# Minibinder substitutions against an Acidaminococcus fermentans GTP-binding protein

The covered surface of the target, a GTP-binding protein from Acidaminococcus fermentans (possibly a single domain of it), comprised a helix and the neighboring edge of a β-sheet. An 86-residue minibinder lay across both. Every structure and binding effect described here was predicted by computation, not measured.

Target sequence: MTLTRVAVAHPLYLMRFLDLVTKSCFGRIPRAKGYLPCGNEWVRFDLVQDRWLISGFAPQEEARVTLIGTRLKEEAARSWFEGAEGAARSGL

Starting binder: SDVEVTVSTMPESEDTKMVLISIKKDGETNYIGFKKYKDGSIEPLGNEDEEYVKLKGKDGKVELEIPKKIVEKLSPEELKELIKKV

The two are predicted to dock like this:
Amino acid sequence: MTLTRVAVAHPLYLMRFLDLVTKSCFGRIPRAKGYLPCGNEWVRFDLVQDRWLISGFAPQEEARVTLIGTRLKEEAARSWFEGAEGAARSGL
Amino acid sequence: SDVEVTVSTMPESEDTKMVLISIKKDGETNYIGFKKYKDGSIEPLGNEDEEYVKLKGKDGKVELEIPKKIVEKLSPEELKELIKKV
């Protein structure tokens, strides 16, 4: 499953999202990867099992968040980015 | 070149918080994530294939676990300053 047109206001929110992924909040997701806007910068991430990393990334034309697994809850994942902790949140 | 370190935190539960360290050096930004428990213990978050270096404070307790790739980019003085900020 791939989400596009997503962003986070701060890398701490991406870390929160990845933690929720490891807790199976969006399905069973042993692998996730992507890149997205993070405030005024871009970041990339990679998640394997219960571990992940985040690093700076060059600007891209379109954000991509790819979740690889079973029983994926696409609307729950998309809604997280649209909620108070995702792209709509500002002023950390 | 100068190193810029930022520490950000977010409550996770009554007994834990999520901690994010941002390290910017030579135009490259790296992030270190971990959970910190009420008793002061830490649980590093990262790629399972990563090798970590344990950094200890003056009392010999492990204060931080950092990916080896990031440690190799920092001088001994920069590592010392990083520990002080966490």

Initially, the binder's first two strands faced the target helix, around P11, M15 and D19, while its third paired with the target strand carrying I54 and G56. Each mutant was built from, and compared with, the working design, meaning the best so far. Substitutions always refer to the binder.

## 1. E12I, S22R and G33N

With E12I, S22R and G33N, predicted affinity was higher, and this mutant became the working design. Isoleucine packed against target D19, removing a like-charge pairing but giving up a salt bridge to target K23. Binder R22 formed a salt bridge with target E41, and binder N33 hydrogen-bonded to the backbone of target W52 and packed against L53. The pose also shifted, so no single substitution could be credited.

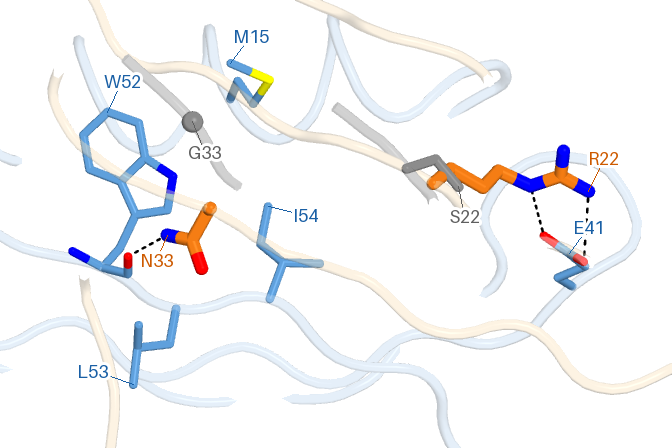
G33N and S22R near target E41, W52 and L53, with old side chains gray, new ones orange and target residues blue. These views use one predicted model apiece and draw its polar contacts as dashes; a bond that most other predictions lack is treated as absent in the text.

## 2. I12K and L45D

I12K with L45D gave lower predicted affinity and was dropped. The lysine formed a salt bridge with target D19, and the aspartate lay against target R51 as leucine had. Binder M18 and N33, however, lost their packing on target M15 and L53, respectively. Complementary charges apparently did not repay the lost nonpolar contact.

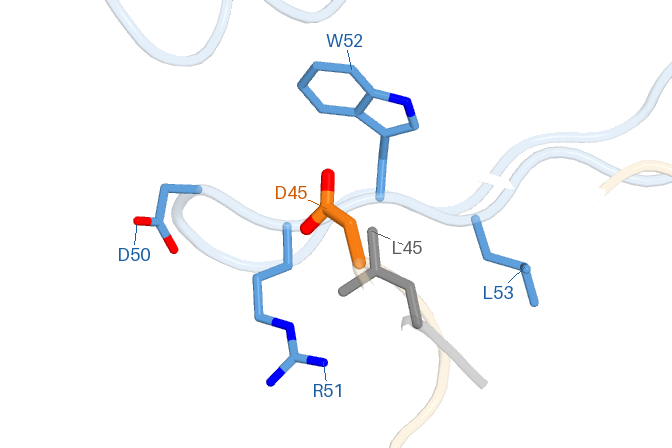
L45D beside target D50, R51, W52 and L53.

## 3. S8Y

S8Y alone brought higher predicted affinity and was kept. Serine had only grazed the target, whereas tyrosine packed against target P11 and L12. The ring probably covered a nonpolar patch beyond serine's reach.

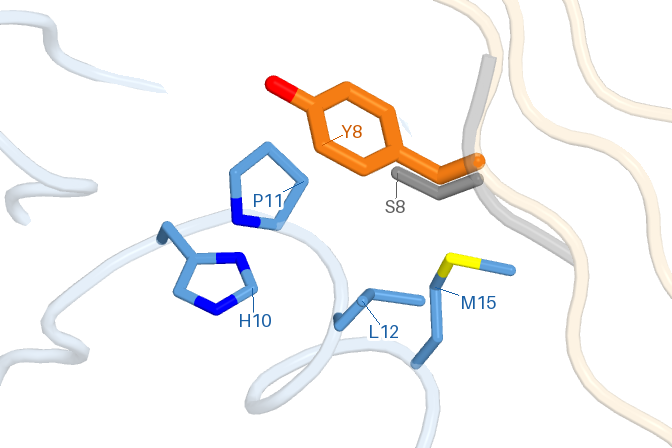
S8Y beside target H10, P11, L12 and M15.

## 4. T9I and N47L

After T9I and N47L, predicted affinity was essentially unchanged, and neither was retained. Before and after, position 9 only brushed target L12 and position 47 only brushed target L53, so the added hydrophobicity had little to bury.

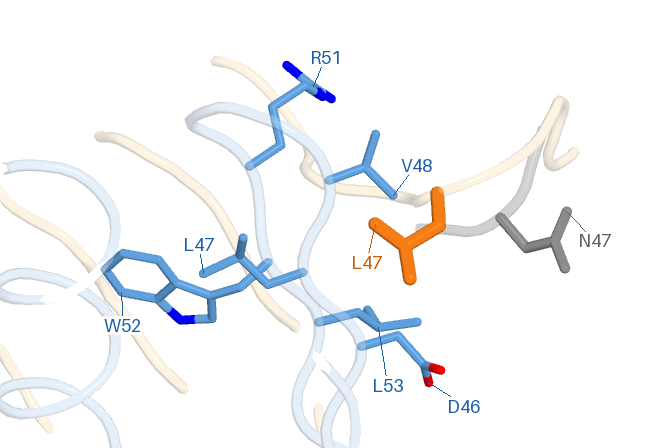
N47L near target R51, W52 and L53.

## 5. L45I and N47P

The mutant carrying L45I and N47P had higher predicted affinity and replaced the working design. Position 45 lost its packing on target R51, and position 47 remained peripheral. Elsewhere, binder I12 gained target W52 while binder Y8 lost target L12. These contacts did not clearly explain the gain, though proline may have stiffened the loop.

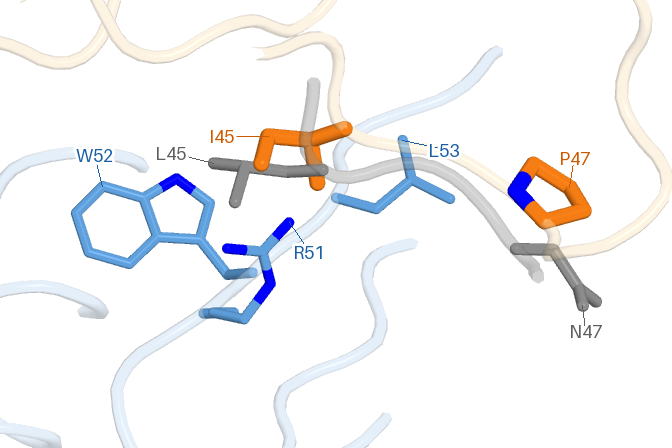
L45I and N47P beside target R51, W52 and L53.

## 6. Y31Q

Y31Q left predicted affinity far lower, with no reliable binding arrangement, and was rejected. Tyrosine had hydrogen-bonded to target E41 and covered V43, S55 and G56. Glutamine can also form hydrogen bonds, so the missing flat ring was the likelier problem.

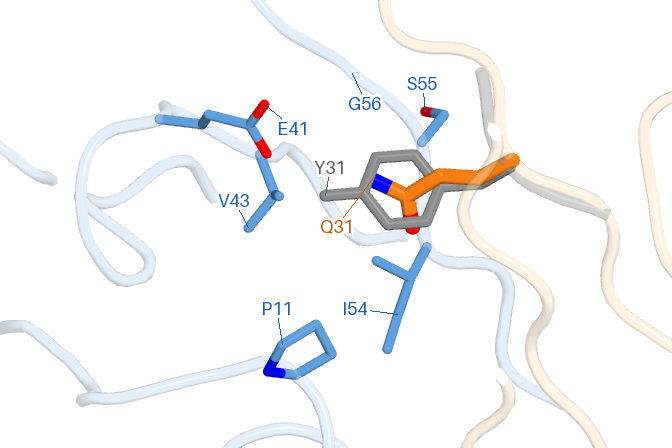
Y31Q laid onto the earlier design's pose, near target E41, V43, S55 and G56.

## 7. K17Y and Y31F

For K17Y with Y31F, predicted affinity was higher, and both were carried forward. Phenylalanine gave up the hydrogen bond to target E41, kept the ring's packing and added target I54. Binder M18 and I45 also gained packing on target M15 and L53, respectively. Position 17 made no lasting contact, which pointed toward Y31F without isolating it.

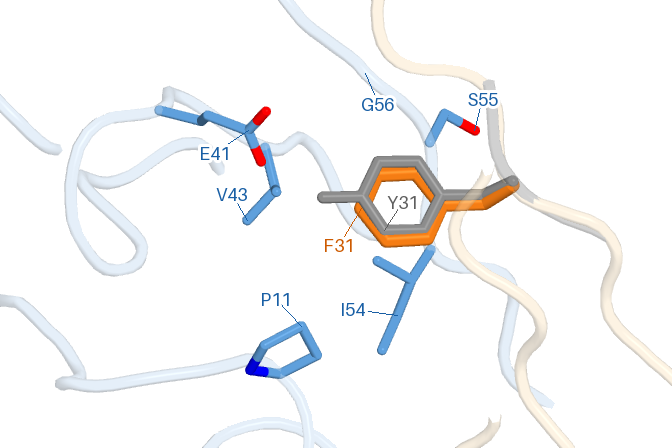
Y31F among target E41, V43, I54, S55 and G56.

## 8. I12N, R22F and F31S

Combining I12N, R22F and F31S produced much lower predicted affinity, so the working design stood. Asparagine lost the packing on target D19 and W52. Position 22 traded its salt bridge with target E41 for contact with P11 and I54. Serine hydrogen-bonded to the backbone of target I54 but left the ring's patch uncovered. Any of these losses could have contributed.

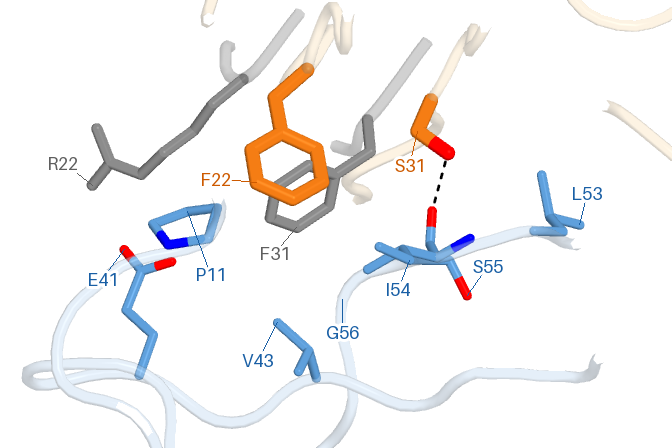
F31S and R22F near target P11, E41, V43 and I54.

## 9. N33W, K35R and E43Y

With N33W, K35R and E43Y together, predicted affinity was far lower, and the mutant was discarded. It could not be placed confidently on the target. Positions 35 and 43 had been marginal, but binder N33 had packed on target L53 and hydrogen-bonded to the I54 backbone. Tryptophan may have been too bulky there.

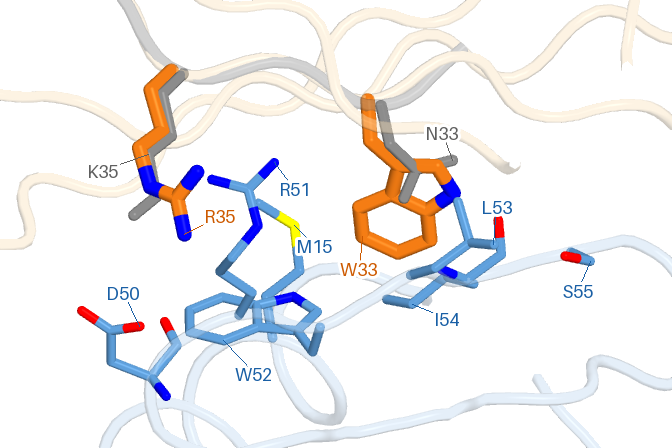
N33W and K35R laid onto the earlier design's pose, near target R51, L53 and I54.

## 10. F31M and E43R

F31M and E43R were set aside, as predicted affinity was much lower. Methionine retained target I54 but lost V43, S55 and G56, suggesting that a flexible nonpolar chain could not replace a ring. The arginine formed a salt bridge with target D50 but also approached the like charge of target R51.

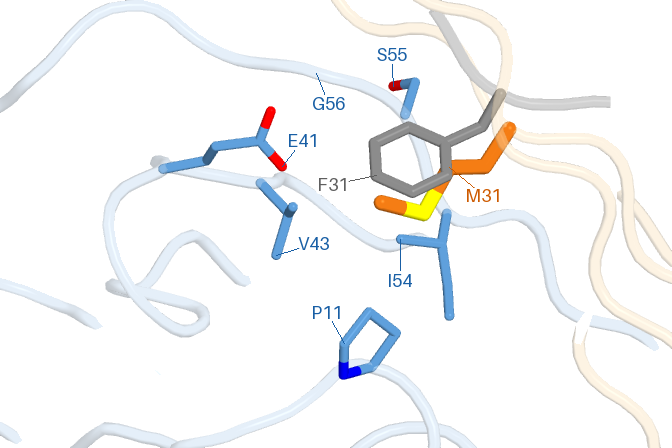
F31M near target V43, I54, S55 and G56.

## 11. E78D

E78D left predicted affinity about the same and was not adopted. The position lay in the binder's second helix, where neither acidic side chain made steady contact with the target.

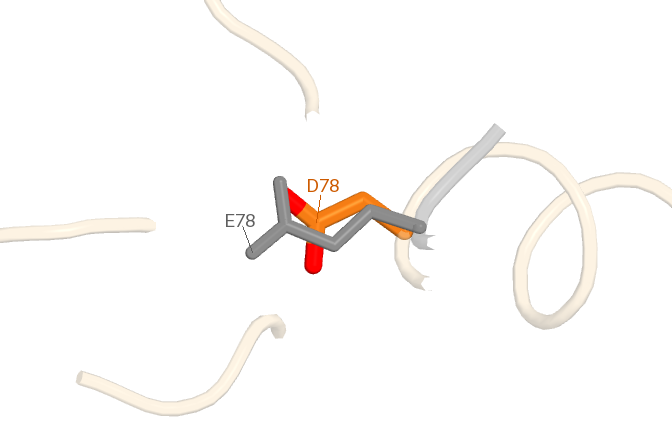
E78D, with no target residue close enough to be drawn.

## 12. T29Y and F31N

Under T29Y and F31N, predicted affinity was far lower and the pose uncertain, so neither was kept. Binder T29 had hydrogen-bonded to target E41, next to the patch covered by binder F31. A ring at position 29 apparently could not compensate for disturbing both.

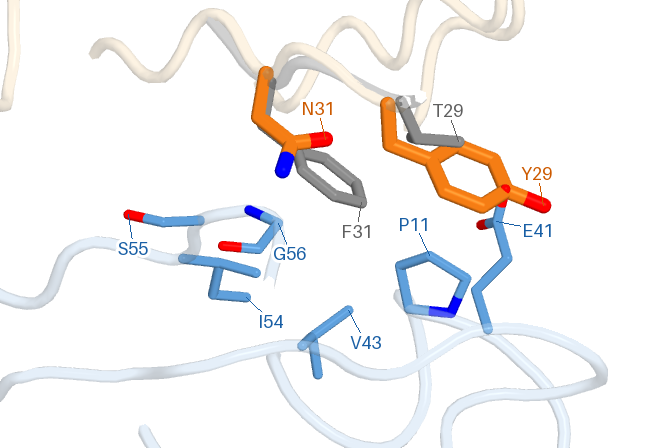
F31N and T29Y laid onto the earlier design's pose, near target E41, V43 and I54.

## 13. M10S and R22I

The pair M10S and R22I showed much lower predicted affinity and was dropped. Methionine had spanned target M15, R16, D19 and W52, while serine reached only M15. Isoleucine touched target P11 but could not form the salt bridge to E41, on which binder T29 also stopped packing. Both the helix and sheet sides of the interface thus lost contact.

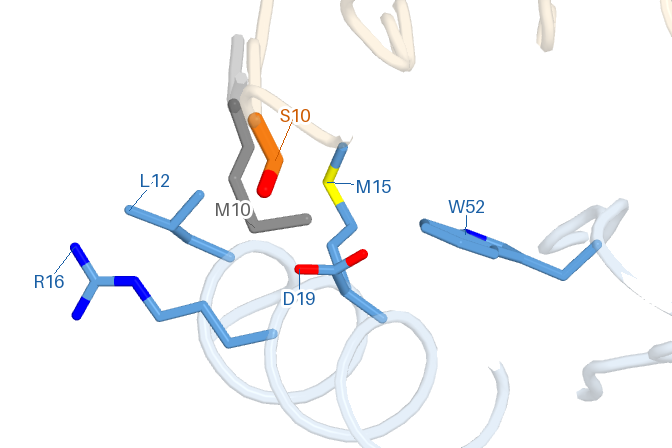
M10S beside target M15, R16, D19 and W52.

## 14. L20Y and N33V

When L20Y and N33V were introduced, predicted affinity was far lower, and the mutant, lacking a trustworthy pose, was rejected. Leucine had nestled among target P11, M15 and I54, where tyrosine may not have fitted. Valine also lacked the amide with which asparagine could bond to the target backbone.

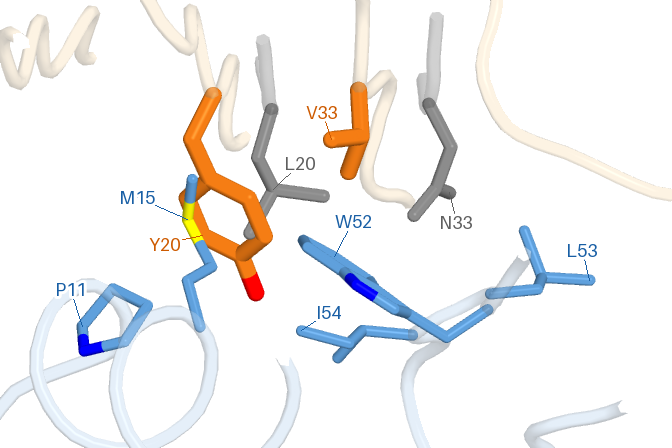
L20Y and N33V near target P11, M15, L53 and I54.

## 15. F31Y and G46M

F31Y with G46M yielded much lower predicted affinity and was not retained. Tyrosine kept the ring's packing and regained the hydrogen bond to target E41, while methionine made no stable contact. Binder L20 lost target P11, and binder I45 lost target L53. Since earlier working designs had tolerated tyrosine, replacing the flexible loop glycine was a plausible, though unproven, cause.

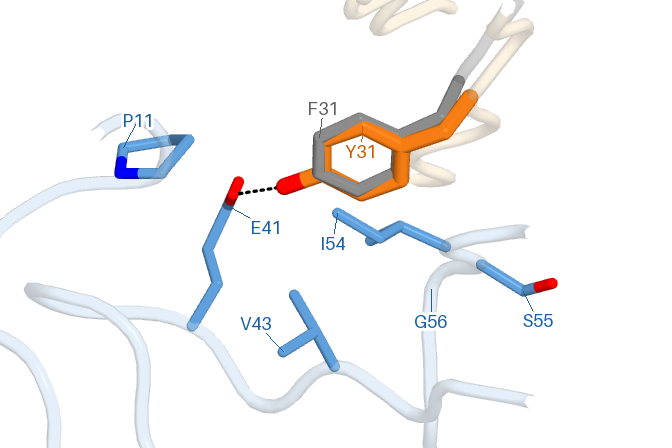
F31Y among target E41, V43, I54, S55 and G56.

## 16. I12L

I12L made no appreciable difference to predicted affinity, so isoleucine stayed. Leucine preserved the packing on target W52 and the backbone hydrogen bond to target K23. It lost target D19, and binder I45 lost target L53, without evident cost.

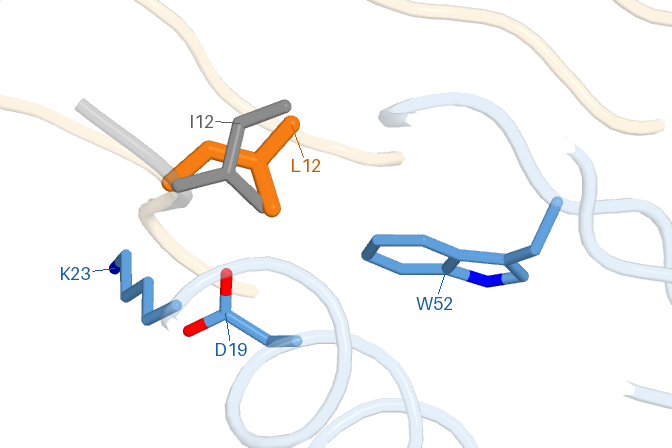
I12L beside target D19, K23 and W52.

## 17. I12A, F31A and I45K

For I12A, F31A and I45K, predicted affinity was far lower, with no dependable pose, and all were discarded. The alanines removed side chains that had covered target D19 and W52 and the patch around V43. Lysine put a charge where isoleucine had met target L53. Their separate effects could not be resolved.

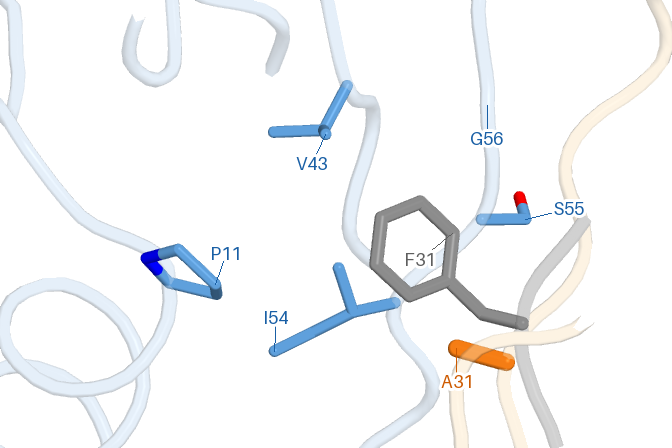
F31A near target V43, I54, S55 and G56.

## 18. M10L, E43N and I45T

M10L, E43N and I45T together resulted in much lower predicted affinity, and the working design remained. Leucine packed only on target M15, losing R16, D19 and W52. Asparagine made no steady contact, and the smaller, more polar threonine lost target L53. Binder L20 also lost target P11, so the cost may have been spread across the interface.

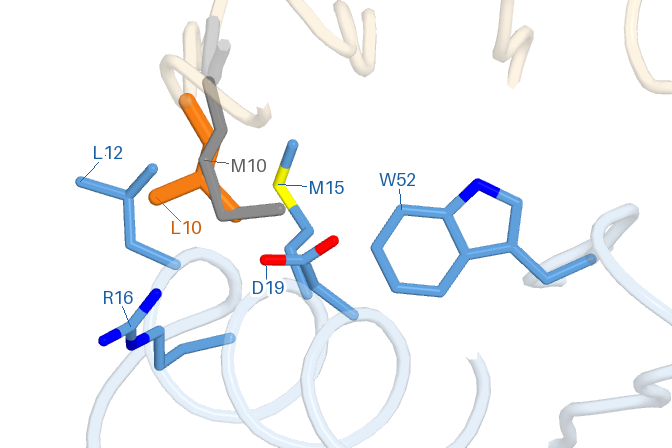
M10L near target M15, R16, D19 and W52.

## 19. M10L and E65Y

Pairing M10L with E65Y gave higher predicted affinity, and both were adopted. Here leucine lay along target L12, M15, R16 and D19, gaining L12 and losing W52 relative to methionine. Position 65 made no lasting contact. Better helix packing was a plausible explanation, and mutant 18's loss probably depended on its accompanying substitutions.

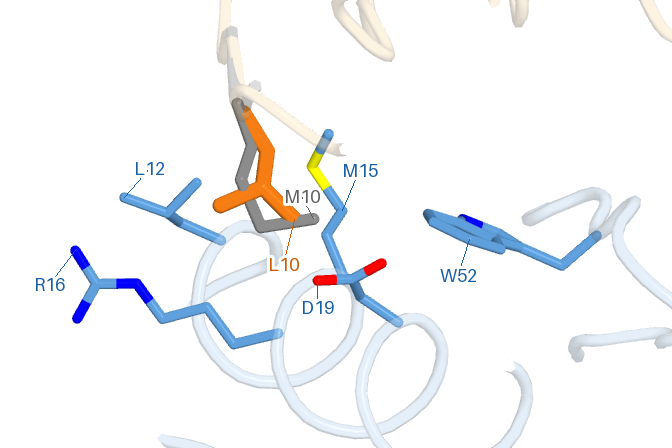
M10L beside target L12, M15, R16 and D19.

## The resulting design

Mutant 19 was the best overall, with a confidently modelled interface and far higher predicted affinity than the start. It carried S8Y, M10L, E12I, K17Y, S22R, Y31F, G33N, L45I, N47P and E65Y.

Final binder: SDVEVTVYTLPISEDTYMVLIRIKKDGETNFINFKKYKDGSIEPIGPEDEEYVKLKGKDGKVELYIPKKIVEKLSPEELKELIKKV

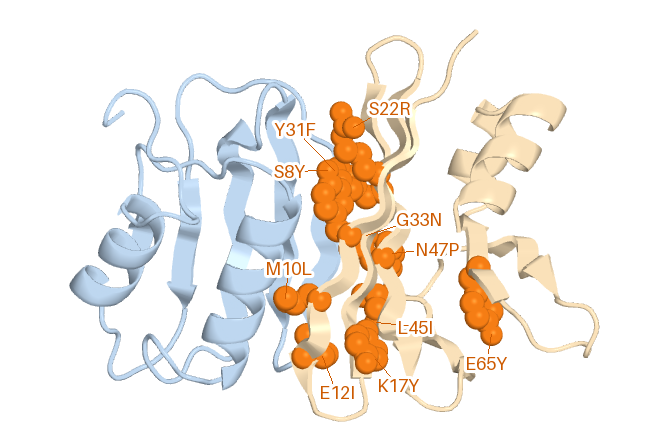
The whole final complex, with the target pale blue, the binder pale orange and side chains that differ from the start as orange spheres.

## What the predictions favored

Against the target helix, the predictions favored nonpolar cover: tyrosine at binder position 8 over target P11 and M15, leucine at 10 along the helix, and isoleucine or leucine at 12. Binder M18 and L20 bridged target M15 to W52 and I54, respectively.

Against the sheet, they favored an aromatic ring at binder position 31, with phenylalanine covering target V43, I54, S55 and G56. Every mutant without that ring had far lower predicted affinity. Polar side chains suited the surroundings: binder R22 and T29 engaged target E41, and binder N33 bonded to the target strand's backbone. Binder I45 covered target L53.

The predictions argued against shrinking binder positions 10 and 12, or making 45 polar. They also disfavored removing R22, N33 or G46, or enlarging L20. These cautions came from combined substitutions, so they were less certain than the preference for rings at 8 and 31.